The surface this binder covers is a patchwork of loops, strand residues and part of a helix, where nonpolar side chains lie among several positively charged ones. It belongs to a dinitrogenase iron-molybdenum cofactor biosynthesis domain-containing protein from Marispirochaeta.

The target sequence is: MEKQYLVACGTDSEDGSFFTKNHFGESRWYDIWRVSPSGAAEKIDRIPNPASQANEESHEHGHDEKKPGKIAPVLKKKGVSVIMGRSIGANVVRMRRKFVVVVSRSEKTDEALAELRKRLSEVQELLDAGEERGHMILRRPGTKDPDSQKERST

The starting binder, a helical miniprotein of 94 residues, is: PSLAAKAKAERKEIFKFLIKEAAKNYERLLKLYEKHPEKLTEETADNAYGSAISLQILLGEIKQDDNKKLAKQAEKLIKKFKKLLKKIKKKINQ

Modelled complex:
């Protein structure tokens, strides 16, 4: 039986196809995905950001550190072990203690999930490292424009 | 302009926004340090350190896009957060 991972992606888009452009903690929604080495990632839940109901539209006035702290217990209760976003904020240290933090260079969540699936052994190593863990960075996958050339592979 | 050039331009606007948000956070932490040092906590230190780490990650992407001016701005702010972190830790440990 292969291990599955619950991954939270922070998004502001209705369909969840793009990461939020803000820090992870400022997302409108968190989509929870089940990710395994085989098979496509499966979206199993969506939760609204519990801290954003009153001031979600006021980015300059609603940006304080309390909001990221409120989402972490909720995600833990849902069984999330990995959080993923384009940007991480000041709470990265607290988040790395609780989750494997994955920073995506791609703005598209499906691209990031596909890349993460290829690197789940690294996710497991970070889980095993405990609270002293670092973070992962996912590069943008190849584009539909193949003229960008050959990067070195060695 | 090509799709790649439009994507790069959009990332540049994101970089500017995130640097601006980090600068606002720096000013908030600096004011706390200067005006209310008795309220400094380990969470305050974690915030300064995490801000530097988050900017370091962003800096890597800024350099990949060859945004030299934004890279310099991020580097200066990282140094400010690291210096403020040392001050906060010293004050907490008194």
């Amino acid at each position: 039986m292969e291990k599955q991972y619950l991954v939270a992606c922070g998004t502001d888009s209705e369909d969840g196809s793009f990461f939020t452009k803000n820090h992870f903690g400022e997302s409108r929604w968190y989509d929870i995905w089940r990710v395994s080495p085989s098979g496509a990632a499966e979206k199993i839940d969506r939760i609204p950001n519990p801290a954003s109901q009153a001031n979600e539209e006021s980015h300059e006035h609603g940006h304080d550190e309390k909001k990221p702290g409120k989402i972490a217990p909720v995600l833990k209760k849902k069984g999330v072990s990995v959080i993923m976003g384009r940007s991480i904020g000041a709470n990265v240290v607290r988040m790395r203690r609780k989750f494997v933090v994955v920073v995506s260079r791609s703005e598209k969540t499906d691209e990031a999930l596909a890349e993460l699936r290829k690197r789940l052994s690294e996710v497991q190593e970070l889980l095993d490292a405990g609270e002293e863990r670092g973070h992962m960075i996912l590069r943008r996958p190849g584009t539909k424009d193949p003229d960008s050339q050959k990067e070195r592979s060695t | 302009p090509s799709l790649a050039a439009k994507a790069k331009a959009e990332r540049k606007e994101i970089f500017k926004f995130l640097i601006k948000e980090a600068a606002k956070n720096y000013e908030r932490l600096l004011k706390l340090y200067e005006k209310h040092p008795e309220k400094l906590t380990e969470e305050t230190a974690d915030n300064a350190y995490g801000s530097a780490i988050s900017l370091q990650i962003l800096l890597g992407e800024i350099k990949q896009d060859d945004n030299k001016k934004l890279a310099k701005q991020a580097e200066k702010l990282i140094k400010k957060f690291k210096k403020l972190l040392k001050k906060i830790k010293k004050k907490i440990n008194q």

Every structure and every effect on binding here is computed, not measured. Each candidate is made from, and compared with, the baseline, meaning the best design so far.

Binder I57, on helix 2, rests against target V103 and H135. Would I57->M count as an affinity-maturing edit?

No, it sharply erodes predicted affinity, and the start remains the baseline. Methionine reaches the same target residues, so the contacts do not explain the drop. Its long, flexible chain may suit this spot less well than branched isoleucine.

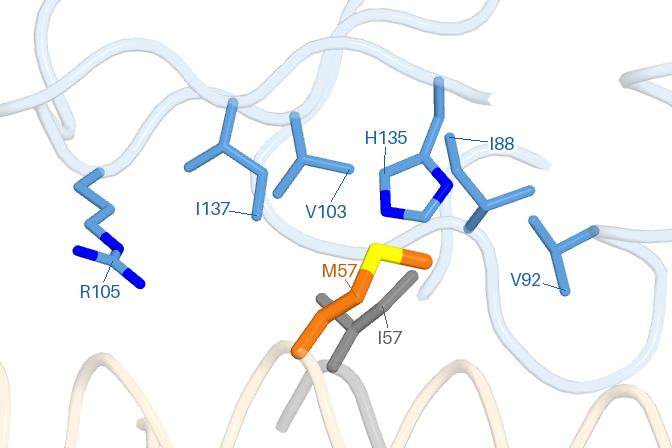
I57->M near target V103, H135 and I137, with the old side chain gray, the new one orange and target residues blue. Here and below, any dashes link polar atoms that lie close in one sampled model; the text follows the consensus of the predictions, so the two can differ.

On helix 1, binder I14 touches target K21, while on helix 2, E43 forms a salt bridge with target R94. Does combining I14->F and E43->D help or hurt?

It helps predicted binding, and both edits enter the baseline. F14 lies against target R86 as well as K21, while the shorter D43 only grazes target R94. The broad ring may cover the hydrocarbon stems of K21 and R86, though neither edit is tested alone.

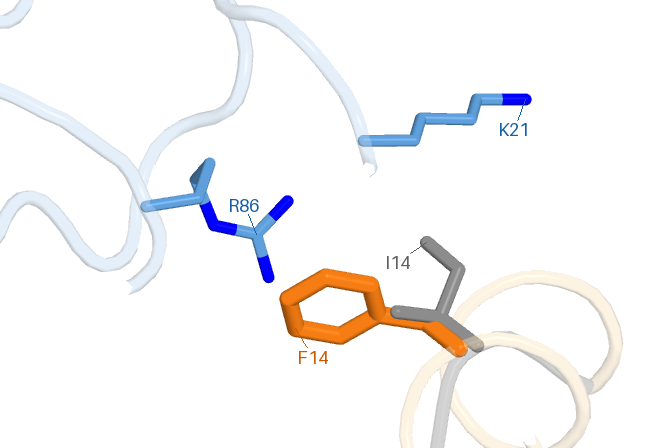
I14->F beside target K21 and R86.

Binder Y49, on helix 2, leans on target V93. Is the Y49->K candidate better, worse or tied?

Far worse in the prediction, so tyrosine stays. The binder can no longer be placed reliably on the target. A flexible, charged lysine is probably a poor substitute for an aromatic ring against nonpolar valine, especially with target arginines nearby.

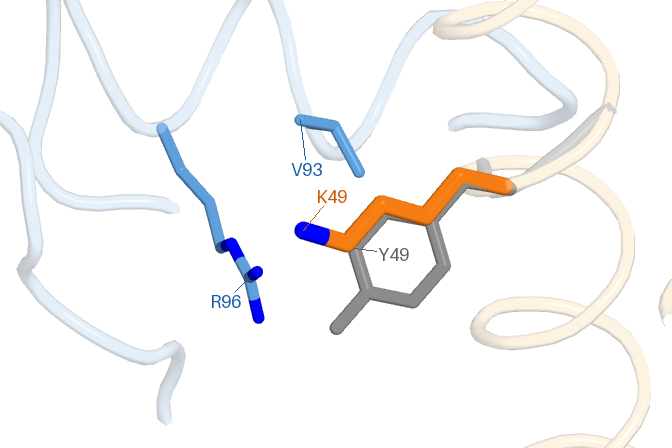
Y49->K, overlaid on the baseline pose, near target V93 and R96.

Binder E61, on helix 2, makes salt bridges with target R86 and R140 and lies against R105. Is E61->P a good or bad idea for binding?

A bad idea: predicted binding drops steeply, and the edit is discarded. No dependable bound arrangement emerges. Proline removes the negative charge facing these arginines and also tends to disrupt helices, so either effect could be responsible.

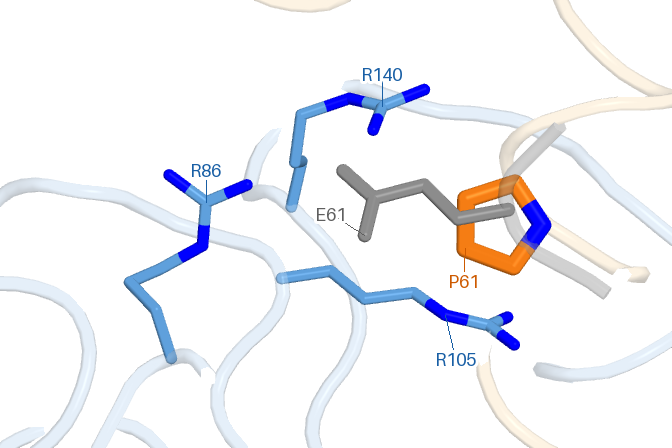
E61->P, overlaid on the baseline pose, with target R86, R105 and R140.

Binder R11, on helix 1, presses against target R140 although both are positive. Would R11->T mature affinity?

No, modelled affinity falls, and R11 is kept. Threonine only brushes target R105 and R140, and the binder shifts. Its E10 pairs with target R140, its D46 trades target R97 for R94, and its I57 loses target V103 and I137. Arginine's reach may steady the interface enough to outweigh the repulsion.

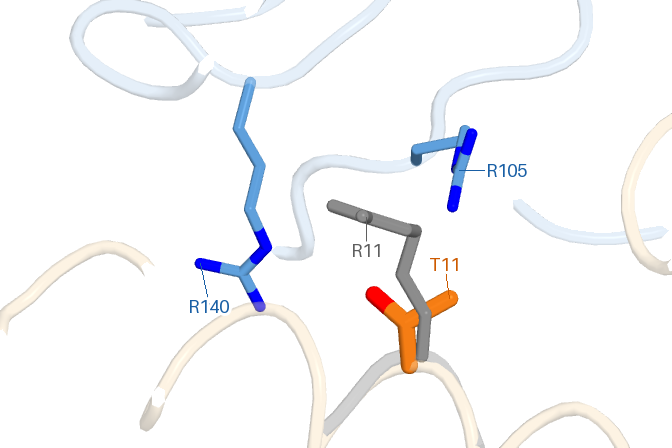
R11->T near target R105 and R140, with the old binder overlaid on the new pose.

Binder I53, on helix 2, sits against target V92. Does I53->L help or hurt?

It helps, by the prediction, and leucine joins the baseline. L53 still meets target V92, while binder L18 eases away from target S87. These contacts offer no clear explanation. Leucine may fit better because it branches farther from the backbone, and it generally favors helices more than isoleucine does.

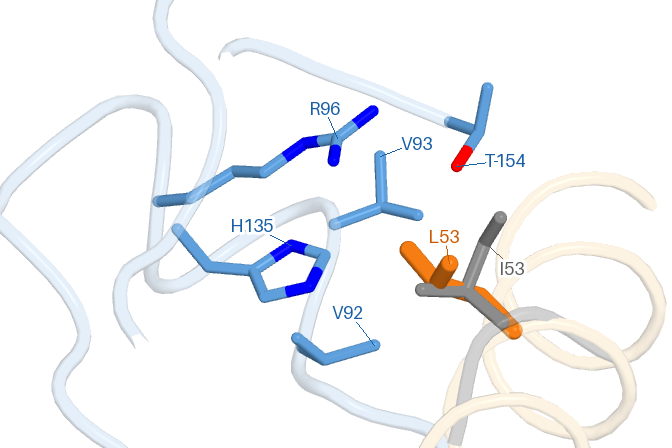
I53->L among target V92, V93, R96 and H135.

Binder L53 now contacts target V92, and binder E61 still bridges target R86 and R140. Is L53->I together with E61->Q better, worse or a tie?

Far worse for computed binding, so the baseline stands. The binder's placement is too uncertain to assign contacts. Since L53->I alone just restores the previous baseline, which has a defined pose, that uncertainty points to E61->Q. Glutamine is about the size of glutamate but neutral, suggesting that the charge matters.

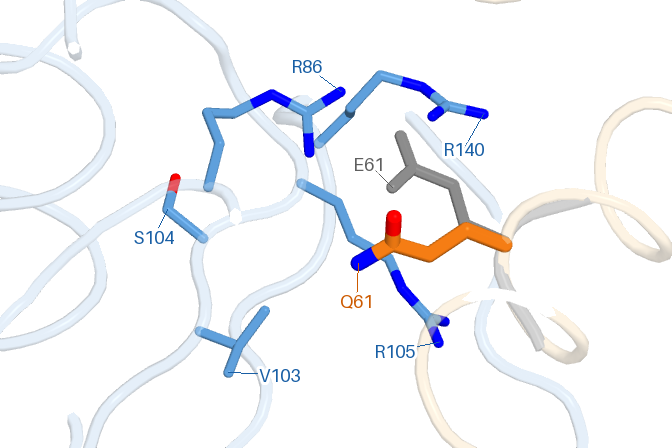
E61->Q, overlaid on the baseline pose, facing target R86, R105 and R140.

On helix 1, binder R11 lies against target R140, and binder L18 skims target K21, H23 and S87. How about R11->V with L18->S: good idea or bad?

Bad idea; expected binding falls a long way, and neither edit is kept. V11 scarcely reaches target R86 and R140, and S18 has no lasting partner. Binder S54 also loses its hydrogen bond to the backbone of target G89, and binder D65 its salt bridge to target R140. Both new side chains may be too short, but their effects cannot be separated.

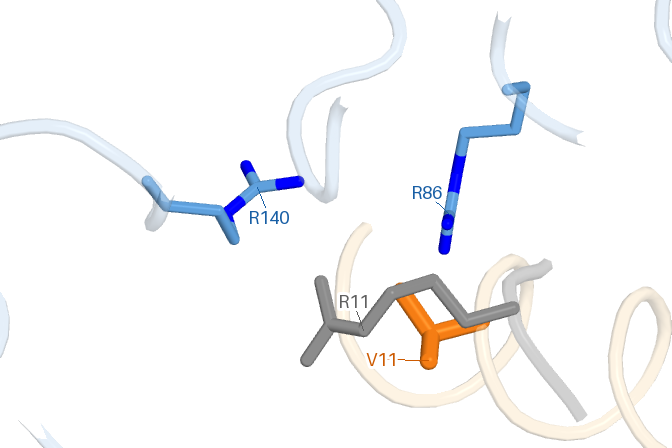
R11->V next to target R86 and R140.

Binder N47, on helix 2, makes only glancing contact with target A90. Would N47->D be an affinity-maturing change?

No, predicted affinity stays about flat, and N47 remains. Aspartate meets target A90 just as lightly. The added negative charge finds no salt bridge, which suggests that an acid needs a well-placed partner even on this arginine-rich surface.

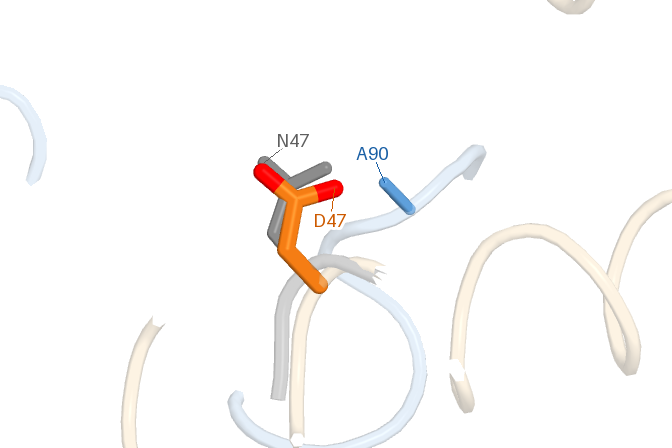
N47->D beside target A90.

Binder L18 still has only a faint hold on target K21, H23 and S87. Does L18->H help or hurt?

It helps modelled binding and is carried forward. H18 hydrogen bonds to the backbone of target K21 and to H23, and nestles against target N22, H23 and S87. Histidine probably suits these polar loops because it offers both a flat ring and hydrogen-bonding nitrogens, which leucine lacks.

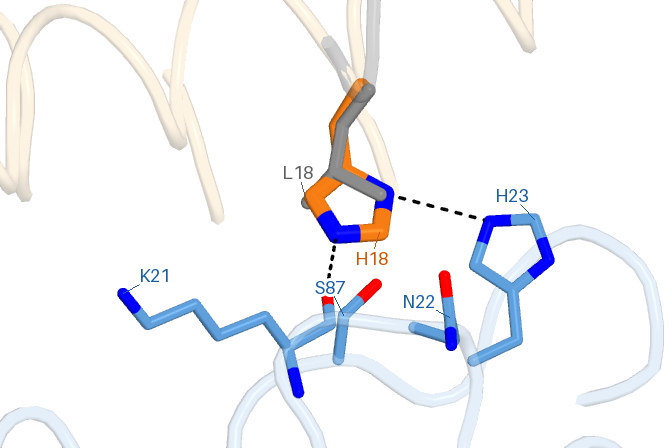
L18->H with target K21, N22, H23 and S87.

Binder E61 pairs with target R86 and R140 while touching R105. Which describes E61->F: better, worse or tie?

Worse, as predicted binding goes, so glutamate stays. F61 settles against target V103, S104, R105 and I137. Binder R11 loses its packing against target R140 and nears the like-charged R105, binder D65 switches from target R140 to R105, and binder D43 pairs with target R94. The ring's packing seems to repay only part of the cost of losing glutamate's salt bridges.

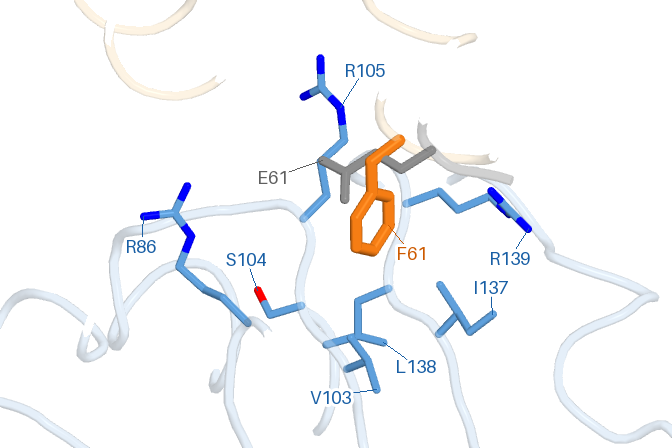
E61->F amid target R86, V103, S104, R105 and I137.

Binder R11 contacts target R140, and binder F14 covers target K21 and R86. Is R11->W plus F14->Q a good or bad idea?

A bad one, with a large drop in predicted binding, and the baseline is unchanged. W11 lies on target K21, R86 and E107, while Q14 retains only K21. Binder E10 gains a salt bridge to target K21 and binder I57 a backbone hydrogen bond to target R105, but binder H18 loses its hydrogen bond to target H23 and its contact with S87. Disturbing H18 may be part of the cost, though neither edit can be singled out.

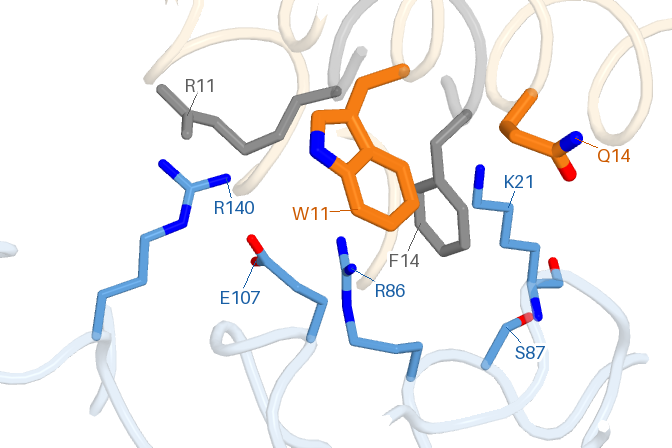
R11->W and F14->Q near target K21, R86, S87, E107 and R140.

Binder N25, on helix 1, just reaches target A90. Does N25->G qualify as affinity maturation?

No, computed affinity is about level, and the baseline keeps asparagine. Glycine makes no consistent contact with the target. The original contact is probably too marginal for its loss to matter.

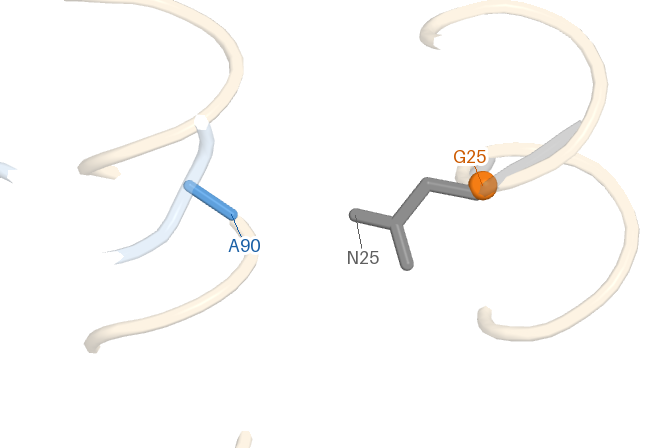
N25->G near target A90.

Binder E61 forms salt bridges with target R86 and R140 and rests on R105. Does E61->K help or hurt?

It hurts predicted binding severely, and the baseline retains glutamate. The model cannot settle on where this candidate sits, so no new contacts can be described. Lysine puts a positive charge opposite the target's arginines, probably turning attraction into repulsion.

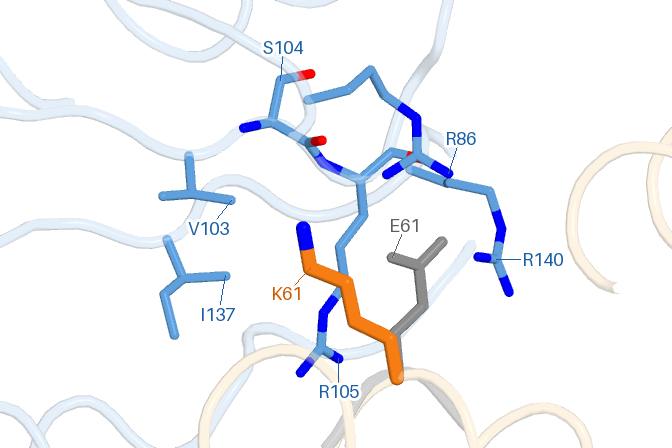
E61->K, overlaid on the baseline pose, near target R86, R105 and R140.

Binder I92, on helix 3, has no regular partner on the target. Is I92->L better, worse or a tie?

Roughly a tie in predicted binding, and the edit is not adopted. Leucine also stays clear of the target, which likely explains the result. Elsewhere, binder D43 gains a salt bridge with target R94, without evident benefit.

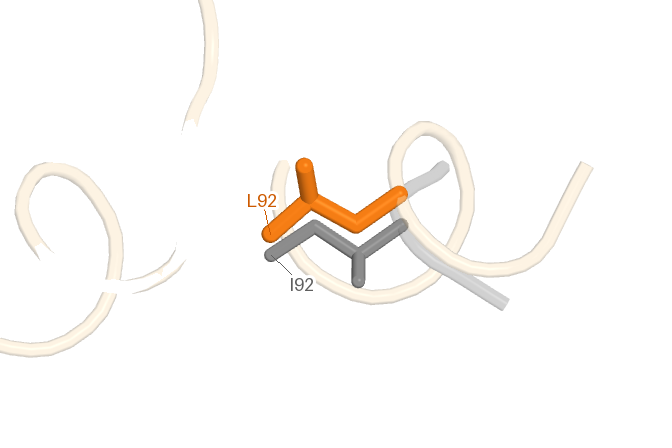
I92->L, with no target residue close enough to be drawn.

Which design comes out best overall?

It is the one carrying I14->F, L18->H, E43->D and I53->L, which is predicted to bind far better than the start and has a confidently modelled interface.

Its sequence is: PSLAAKAKAERKEFFKFHIKEAAKNYERLLKLYEKHPEKLTEDTADNAYGSALSLQILLGEIKQDDNKKLAKQAEKLIKKFKKLLKKIKKKINQ

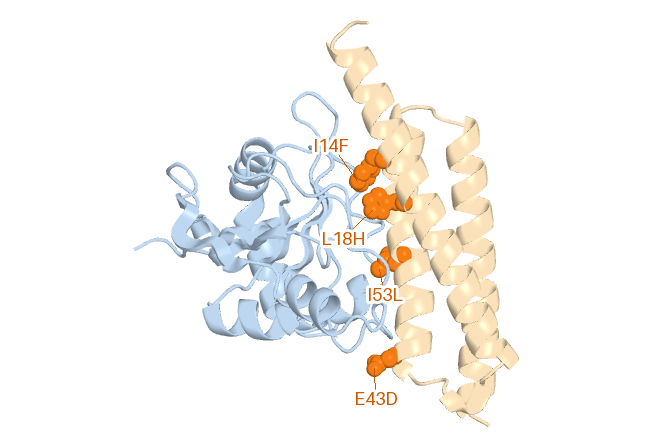
The whole final complex, with the target pale blue, the binder pale orange and side chains that differ from the start as orange spheres.

So what does this target want from a binder?

Along binder helix 2, the predictions favor well-fitted hydrophobic side chains: tyrosine at 49 against target V93, leucine at 53 against target V92 and H135, and isoleucine at 57 against target V103, H135 and I137. They also favor glutamate at 61, facing target R86 and R140, over every replacement tried. Binder D46, S54, Q64 and D65 add polar contacts, although no candidate tests them directly.

On binder helix 1, the predictions favor histidine at 18, bonding to the target loop from K21 to H23, and a long arginine at 11 despite the neighboring like charge. An aromatic ring at 14 over target K21 and R86 also looks useful, though that evidence comes from paired edits.

The edits at binder positions 25, 47 and 92 make little computed difference. What the predictions discourage is lysine at 49, methionine at 57, a short side chain at 11, and giving up the negative charge at 61.